Shaping a nanobody against an ArsR family regulator

An arginine near the end of a helix sits amid this site on an ArsR family transcriptional regulator from Pseudoflavonifractor, with leucines, a valine and a loop serine around it. All structures and outcomes here are computed, not measured, and real binding may differ.

Target: MEGPGIFKALSDPVRREILLLLRGGELPAGEIAVRLSMTAAAASYHLSCMKRAGLIRERREKNYIYYEMNATVLEEAVLWLSQLCAGAGEERHEARKTVEDAVLYSDGAAAGGDTGGSAGAAGGDSHAL

Starting nanobody: QVQLVESGGGLVQAGGSLRLSCAASGFTVSDYSNYWYRQAPGKEREWVAAINLRNNEIRYADSVKGRFTISRDNAKNTVYLQMNSLKPEDTAVYYCNVFRLGIFEPNEDYWGQGTQVTVSA

Predicted structure:
């Protein structure tokens, strides 16, 4: 049984706010709900989603469950985005240079996708998180 | 230079009332969410009452609903907790807290030193 992917979990602004709150340290669900002005049910829903996506971890202490941010998972997402942007930047520099070299209109301006040299290099991720 | 100072604690008999004050300096209380917490000996600090900056929502812990009232006087830059029908289980150190999320900067999470409330049977 799989939880949602990291990016799907991050797409909700409430879950991004929960992460911002947890930068200050671990918190129980009740305090998360109070601090972000949401119902207990809404907090439980979002925390469950984030836990399944690996964005947060539970830590049980006596009768309390505390949630903390999983920085490793977030760092992996940042790395993936950085690698994506580096590839796109290289493609853009090449396309821009081609347009600048051709003062008259050429085939490079309308067919950006055709020059995608890194299109076959499907993500360098090893499917390991 | 940010400072929160609680006052108004003391000894009171069960069924009595107290009003706690939290005077702020160095910032404006209405720019933050305002909270009261309490900590009884040997227990974890627990939330009691809130004025939340988003939606201006006021919320209370179930254990104090109907007995406690949080309020704010912006002209005095002060947050209050009116505590009525006090019970021995309300005995604790009461803390004022102000809070605001940061996006690119750390969260702002300021606490007072606390004021003791003791409710005798």
């Amino acid at each position: 049984m799989e939880g949602p992917g990291i990016f799907k979990a991050l797409s909700d602004p409430v879950r991004r706010e929960i992460l911002l709150l947890l930068r200050g340290g671990e918190l129980p669900a009740g305090e998360i709900a109070v601090r972000l002005s949401m119902t207990a049910a809404a907090a439980s829903y979002h925390l469950s989603c984030m836990k399944r996506a690996g964005l947060i971890r539970e830590r049980r202490e006596k009768n309390y469950i505390y949630y903390e941010m999983n920085a490793t998972v977030l760092e992996e997402a940042v790395l993936w985005l950085s690698q994506l942007c580096a590839g796109a930047g290289e493609e853009r520099h090449e396309a821009r240079k081609t347009v600048e070299d051709a003062v008259l209109y050429s085939d490079g301006a309308a067919a950006g996708g055709d020059t995608g040299g890194s299109a076959g290099a499907a993500g360098g991720d090893s499917h390991a998180l | 230079q940010v400072q929160l100072v609680e006052s108004g604690g003391g000894l009171v008999q069960a069924g009595g009332s107290l009003r706690l004050s939290c005077a702020a300096s160095g910032f404006t209380v209405s720019d933050y969410s305002n909270y009261w917490y309490r900590q009884a000996p040997g227990k974890e600090r627990e939330w009691v009452a809130a004025i939340n900056l988003r939606n201006n929502e006021i919320r209370y812990a179930d254990s104090v609903k109907g007995r406690f009232t949080i309020s704010r006087d912006n002209a005095k830059n002060t947050v209050y907790l009116q505590m009525n029908s006090l019970k021995p289980e309300d005995t604790a150190v009461y803390y004022c807290n102000v809070f605001r999320l940061g996006i690119f900067e750390p969260n702002e999470d300021y606490w007072g030193q606390g004021t003791q409330v003791t409710v005798s049977a």

Numbering runs sequentially along each chain, not by an antibody scheme. The arginine is the target's Arg35. Every mutation is in the binder, and each mutant is compared with the parent, the best design so far.

True or false: would Y35W, N52Q and R59Y together cost some binding?

Result: True, predicted binding falls. Trp35 in CDR1 still lies against target Val34 and Arg35, and Gln52 in CDR2 still hydrogen-bonds to their backbone. But Tyr59 loses the arginine's bond to the target's Met38 backbone and only grazes Ser37, and the binder shifts.

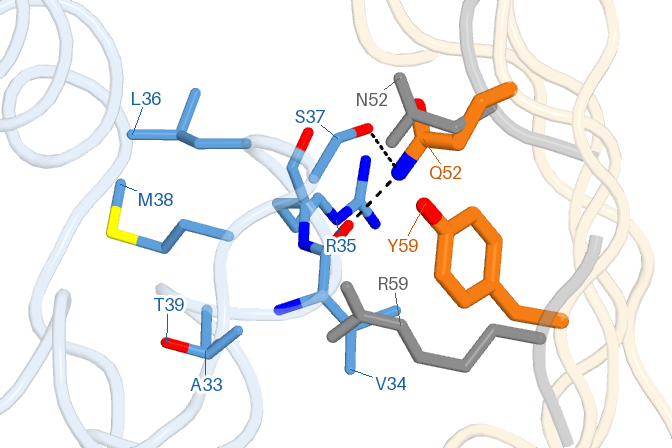
N52Q and R59Y beside target Val34 to Met38, with old side chains gray, new ones orange and target residues blue. Dashes in these pictures mark polar contacts in a single prediction; the text goes by what most predictions agree on, which may be fewer bonds.

True or false: do N97Q, F99I and I103D, all in CDR3, make a weaker binder?

Result: True, it is predicted to be far weaker, with no reliable placement. In the parent, Asn97 hydrogen-bonds to target Arg35, Phe99 rests on Leu21 and Arg35, and the Ile103 backbone bonds to Arg23. This mutant cannot separate their roles.

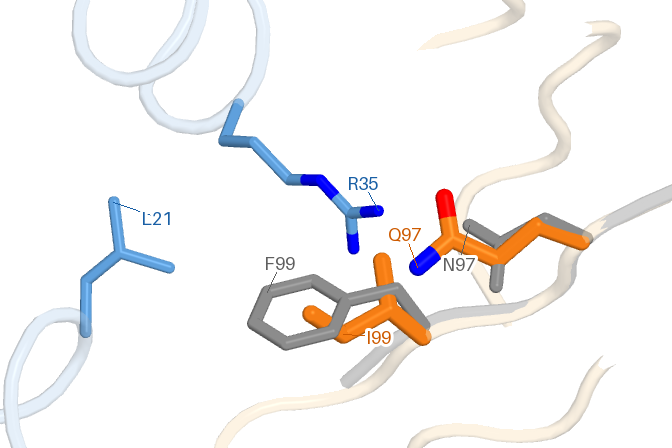
F99I and N97Q on the parent's pose, near target Leu21 and Arg35.

Any binding penalty from Y35K, R54K, E57Y and L101F?

Result: Yes, a large predicted penalty, and no convincing complex. Lys35 would bring positive charge toward target Arg35, and Phe101 might crowd target Glu17, Leu20 and Leu21, where leucine fits. Both reasons are inferences.

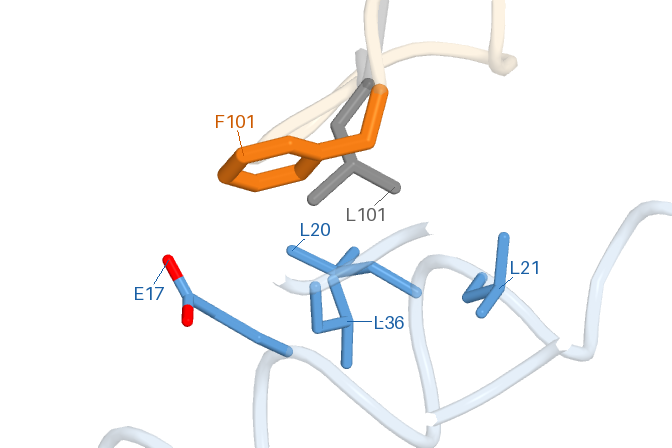
L101F on the parent's pose, among target Glu17, Leu20, Leu21 and Leu36.

Does the N55S mutant gain or lose affinity?

Result: It loses predicted affinity. This CDR2 serine hydrogen-bonds to target Ser37, which asparagine only brushes, but binder Asn52 loses its bond to the target's Val34 backbone. The mixed contact changes do not clearly explain the loss.

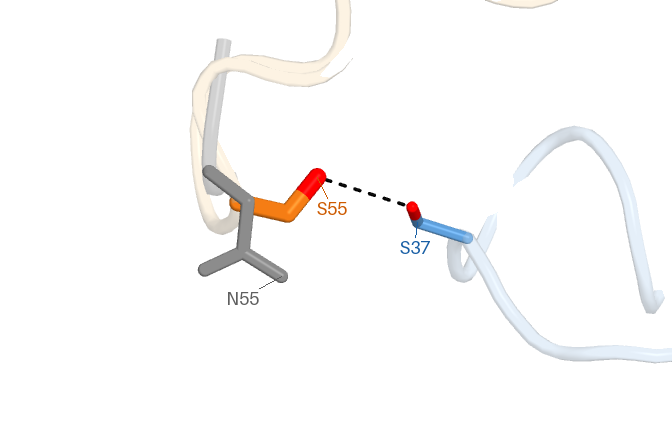
N55S beside target Ser37.

True or false: would N52I, R59D, F99N and E105T cost some binding?

Result: True, predicted binding drops sharply, leaving the pose uncertain. Isoleucine cannot make Asn52's side-chain hydrogen bonds, aspartate reverses Arg59's charge, and asparagine removes the ring covering target Leu21 and Arg35. Any of these could contribute.

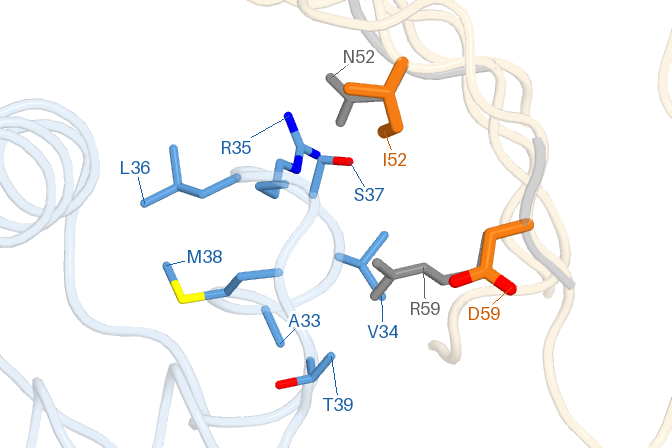
N52I and R59D on the parent's pose, along target Ala33 to Thr39.

True or false: does Y35N make a weaker binder?

Result: True, it is modelled as weaker. Tyrosine lies against target Val34 and Arg35, whereas asparagine holds no lasting contact. The small amide probably cannot replace a broad ring against their nonpolar carbons.

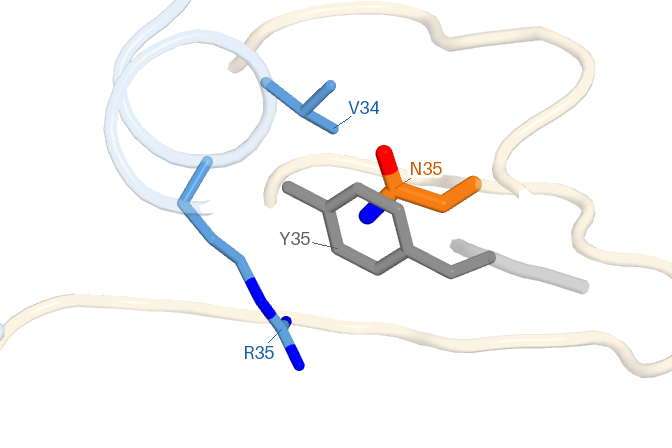
Y35N beside target Val34 and Arg35.

Any binding penalty from R54Y?

Result: Yes, a heavy computed penalty, with no dependable pose. The parent's Arg54, in CDR2, forms a salt bridge with target Glu17 and leans on Ser37. A bulky neutral ring gives up that pairing and may fit poorly here.

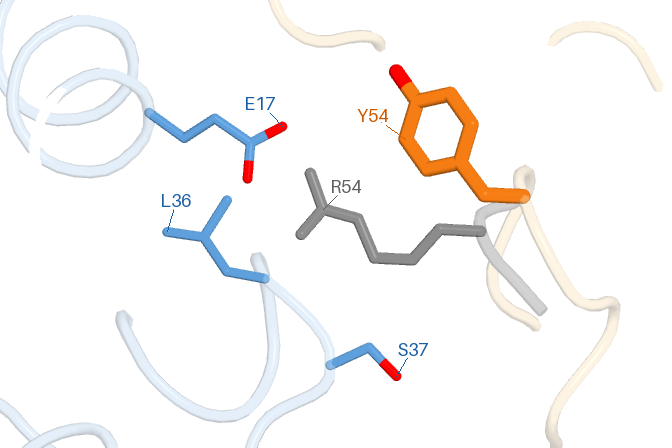
R54Y on the parent's pose, near target Glu17, Leu36 and Ser37.

Does N97Q alone gain or lose affinity?

Result: It loses much of its predicted affinity and finds no settled position. Glutamine keeps the amide that Asn97 offers target Arg35 but is one carbon longer, which suggests that reach matters here.

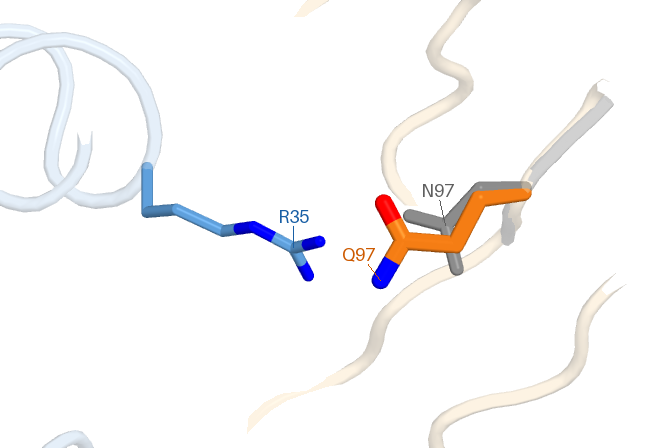
N97Q on the parent's pose, beside target Arg35.

True or false: would I103D alone cost some binding?

Result: False; predicted binding improves, and this mutant becomes the parent. Ile103 bonds to target Arg23 through its backbone, while Asp103 only skims Leu20 and Arg23. Negative charge near that arginine may help, though no new contact explains the gain.

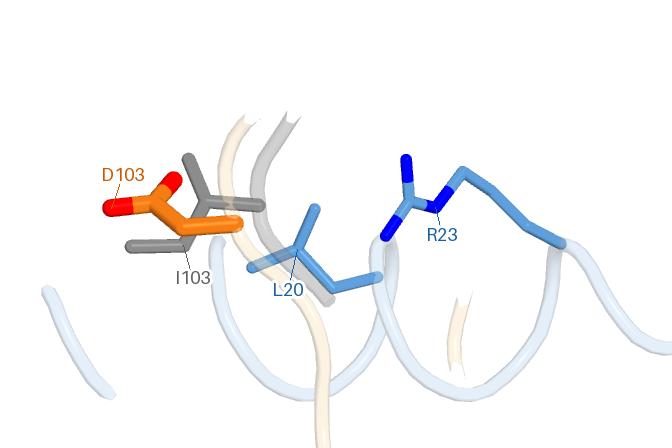
I103D near target Leu20 and Arg23.

True or false: do E57K, G102V, E105G and E108T make a weaker binder?

Result: False, it is predicted to be stronger, and all four carry forward. Positions 102 and 105 keep their backbone bonds to target Arg23, Lys57 lets go of Ser37, and position 108 stays out of contact. Binder Tyr35 and Arg59 gain bonds to the target backbone, while Tyr37 and Asn52 each lose a hydrogen bond. No single mutation can take the credit.

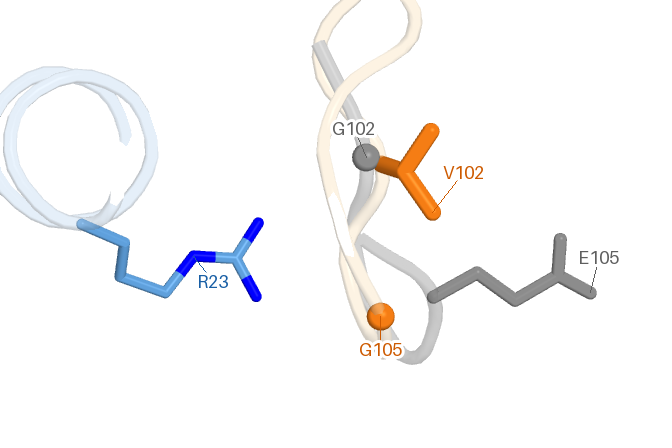
G102V and E105G around target Arg23.

Any binding penalty from S33N, N55D and N56G?

Result: None is predicted, and no bonus either, so the parent stays. Asn33 in CDR1 grazes target Arg35, while Asp55 and Gly56 make no stable contact. As the binder shifts, its Asn52 gains a bond to target Ser37 and its Arg59 loses one to Ala33, perhaps an even trade.

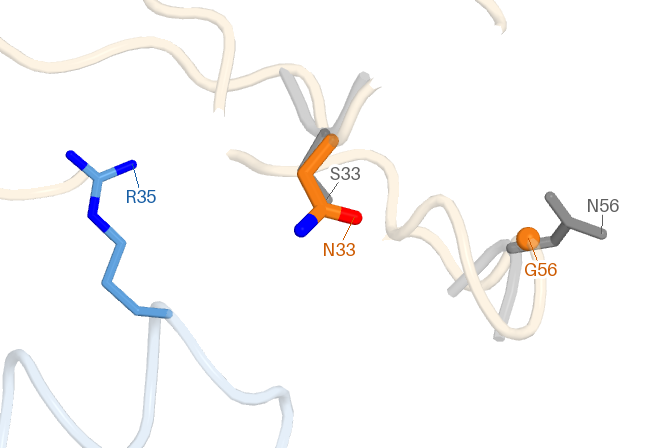
S33N and N56G with target Arg35.

Does the mutant with Y35K, R54N and G105T gain or lose affinity?

Result: It loses heavily in predicted affinity, and its placement is unresolved. It gives up both the ring against target Val34 and Arg35 and the charge that pairs with Glu17. Repulsion between binder Lys35 and target Arg35 is again plausible.

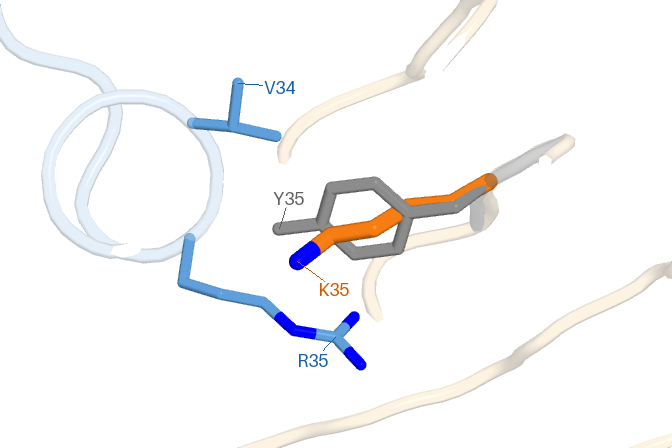
Y35K on the parent's pose, beside target Val34 and Arg35.

True or false: would S33N, N52S and R54P cost some binding?

Result: False; modelled binding rises, and this mutant becomes the parent. In a shifted pose, Ser52 hydrogen-bonds to target Ser37 where asparagine only rested, and binder Arg59 engages Ser37 too. Asn33 brushes target Arg35. Pro54 has no lasting contact, so the salt bridge to Glu17 appears dispensable in this combination.

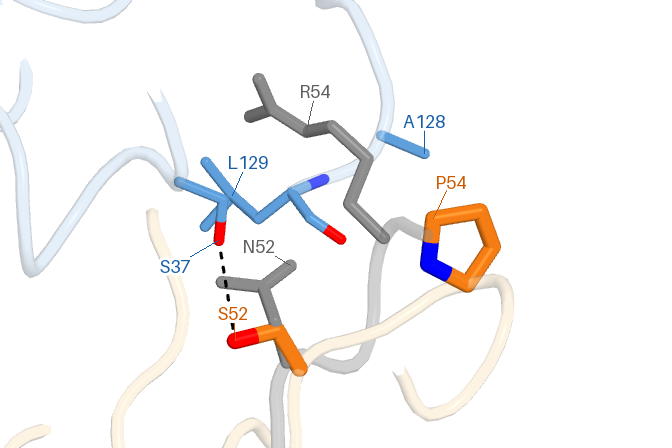
N52S and R54P near target Ser37, Ala128 and Leu129, with the old binder laid onto the new pose.

True or false: does D109L make a weaker binder?

Result: True, it is expected to be far weaker, and no credible complex emerges. Asp109 in CDR3 forms a salt bridge with target Arg35. Leucine has a similar shape but no charge, so the lost pairing is the likely cause.

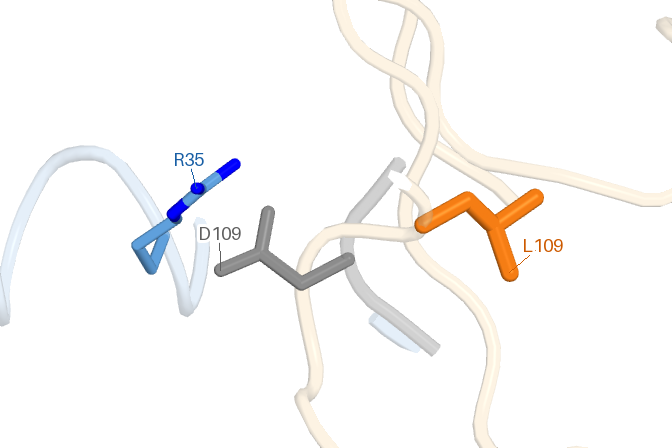
D109L on the parent's pose, beside target Arg35.

Any binding penalty from L53M, R59K, D103N and G105Y?

Result: Yes, a large one is predicted. Lys59 trades arginine's bonds with target Val34 and Ser37 for one to the Met38 backbone, and Tyr105 loses the backbone bond to Arg23. Met53 and Asn103 touch the target only lightly. The lost bonds may matter, but no mutation is isolated.

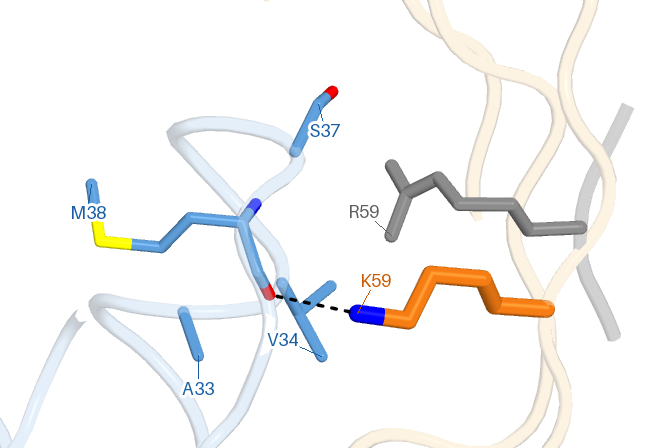
R59K near target Ala33, Val34, Ser37 and Met38.

Does the mutant with P54R, R59A, D103L and G105L gain or lose affinity?

Result: Its computed affinity falls steeply, and the pose moves. Arg54 restores the salt bridge to target Glu17, Leu103 settles against Leu20, and Leu105 keeps the backbone bond to Arg23. Ala59, however, no longer reaches Val34 or Ser37, which may outweigh those gains.

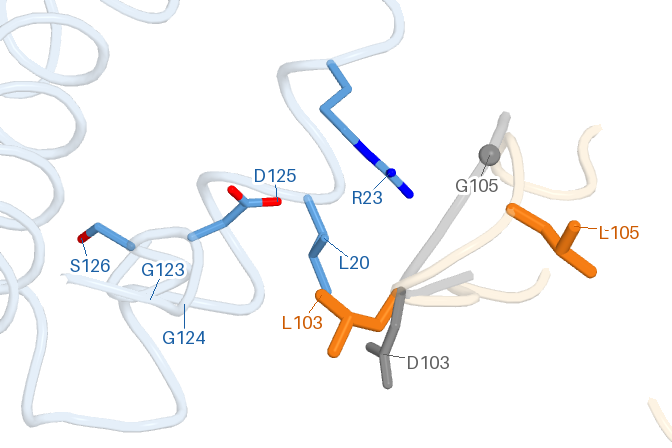
D103L and G105L near target Leu20, Arg23 and Gly123 to Ser126.

The best design carries S33N, N52S, R54P, E57K, G102V, I103D, E105G and E108T. It is predicted to bind far better than the starting nanobody, with moderate confidence in its interface.

Final nanobody: QVQLVESGGGLVQAGGSLRLSCAASGFTVSDYNNYWYRQAPGKEREWVAAISLPNNKIRYADSVKGRFTISRDNAKNTVYLQMNSLKPEDTAVYYCNVFRLVDFGPNTDYWGQGTQVTVSA

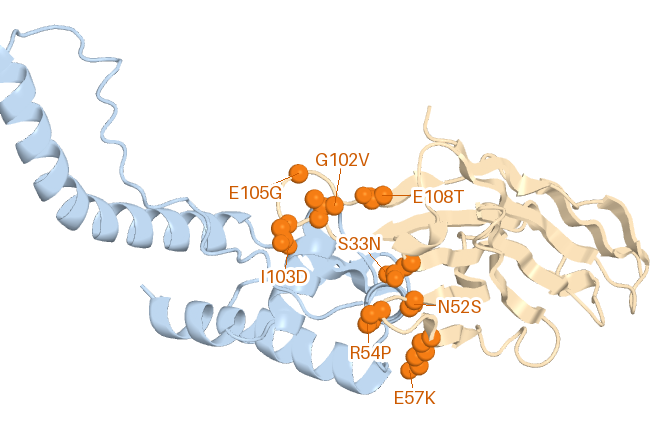
The whole final complex, with the target pale blue, the binder pale orange and side chains that differ from the start as orange spheres.

What does this target want from a binder? The predictions favor surrounding its Arg35 with an acid at binder position 109, a short amide at 97, and the rings of Tyr35 and Phe99. Single mutants support the choices at 109, 97 and 35. Binder Leu101 covers the target's leucines, Asn107 and the CDR3 backbone hold Arg23, and framework Tyr37 and Trp47 meet Glu31 and Val34, though these roles rest mainly on modelled contacts. Aspartate is preferred to isoleucine at 103. Around target Ser37, the predictions favor binder Ser52 and Arg59, each varied only alongside other mutations.

They argue against lengthening Asn97, making 109 nonpolar, removing the ring at 35, or placing tyrosine at 54 or serine at 55. Every mutant that replaces Arg59 also fares worse. An added hydrogen bond or salt bridge does not by itself ensure better predicted binding.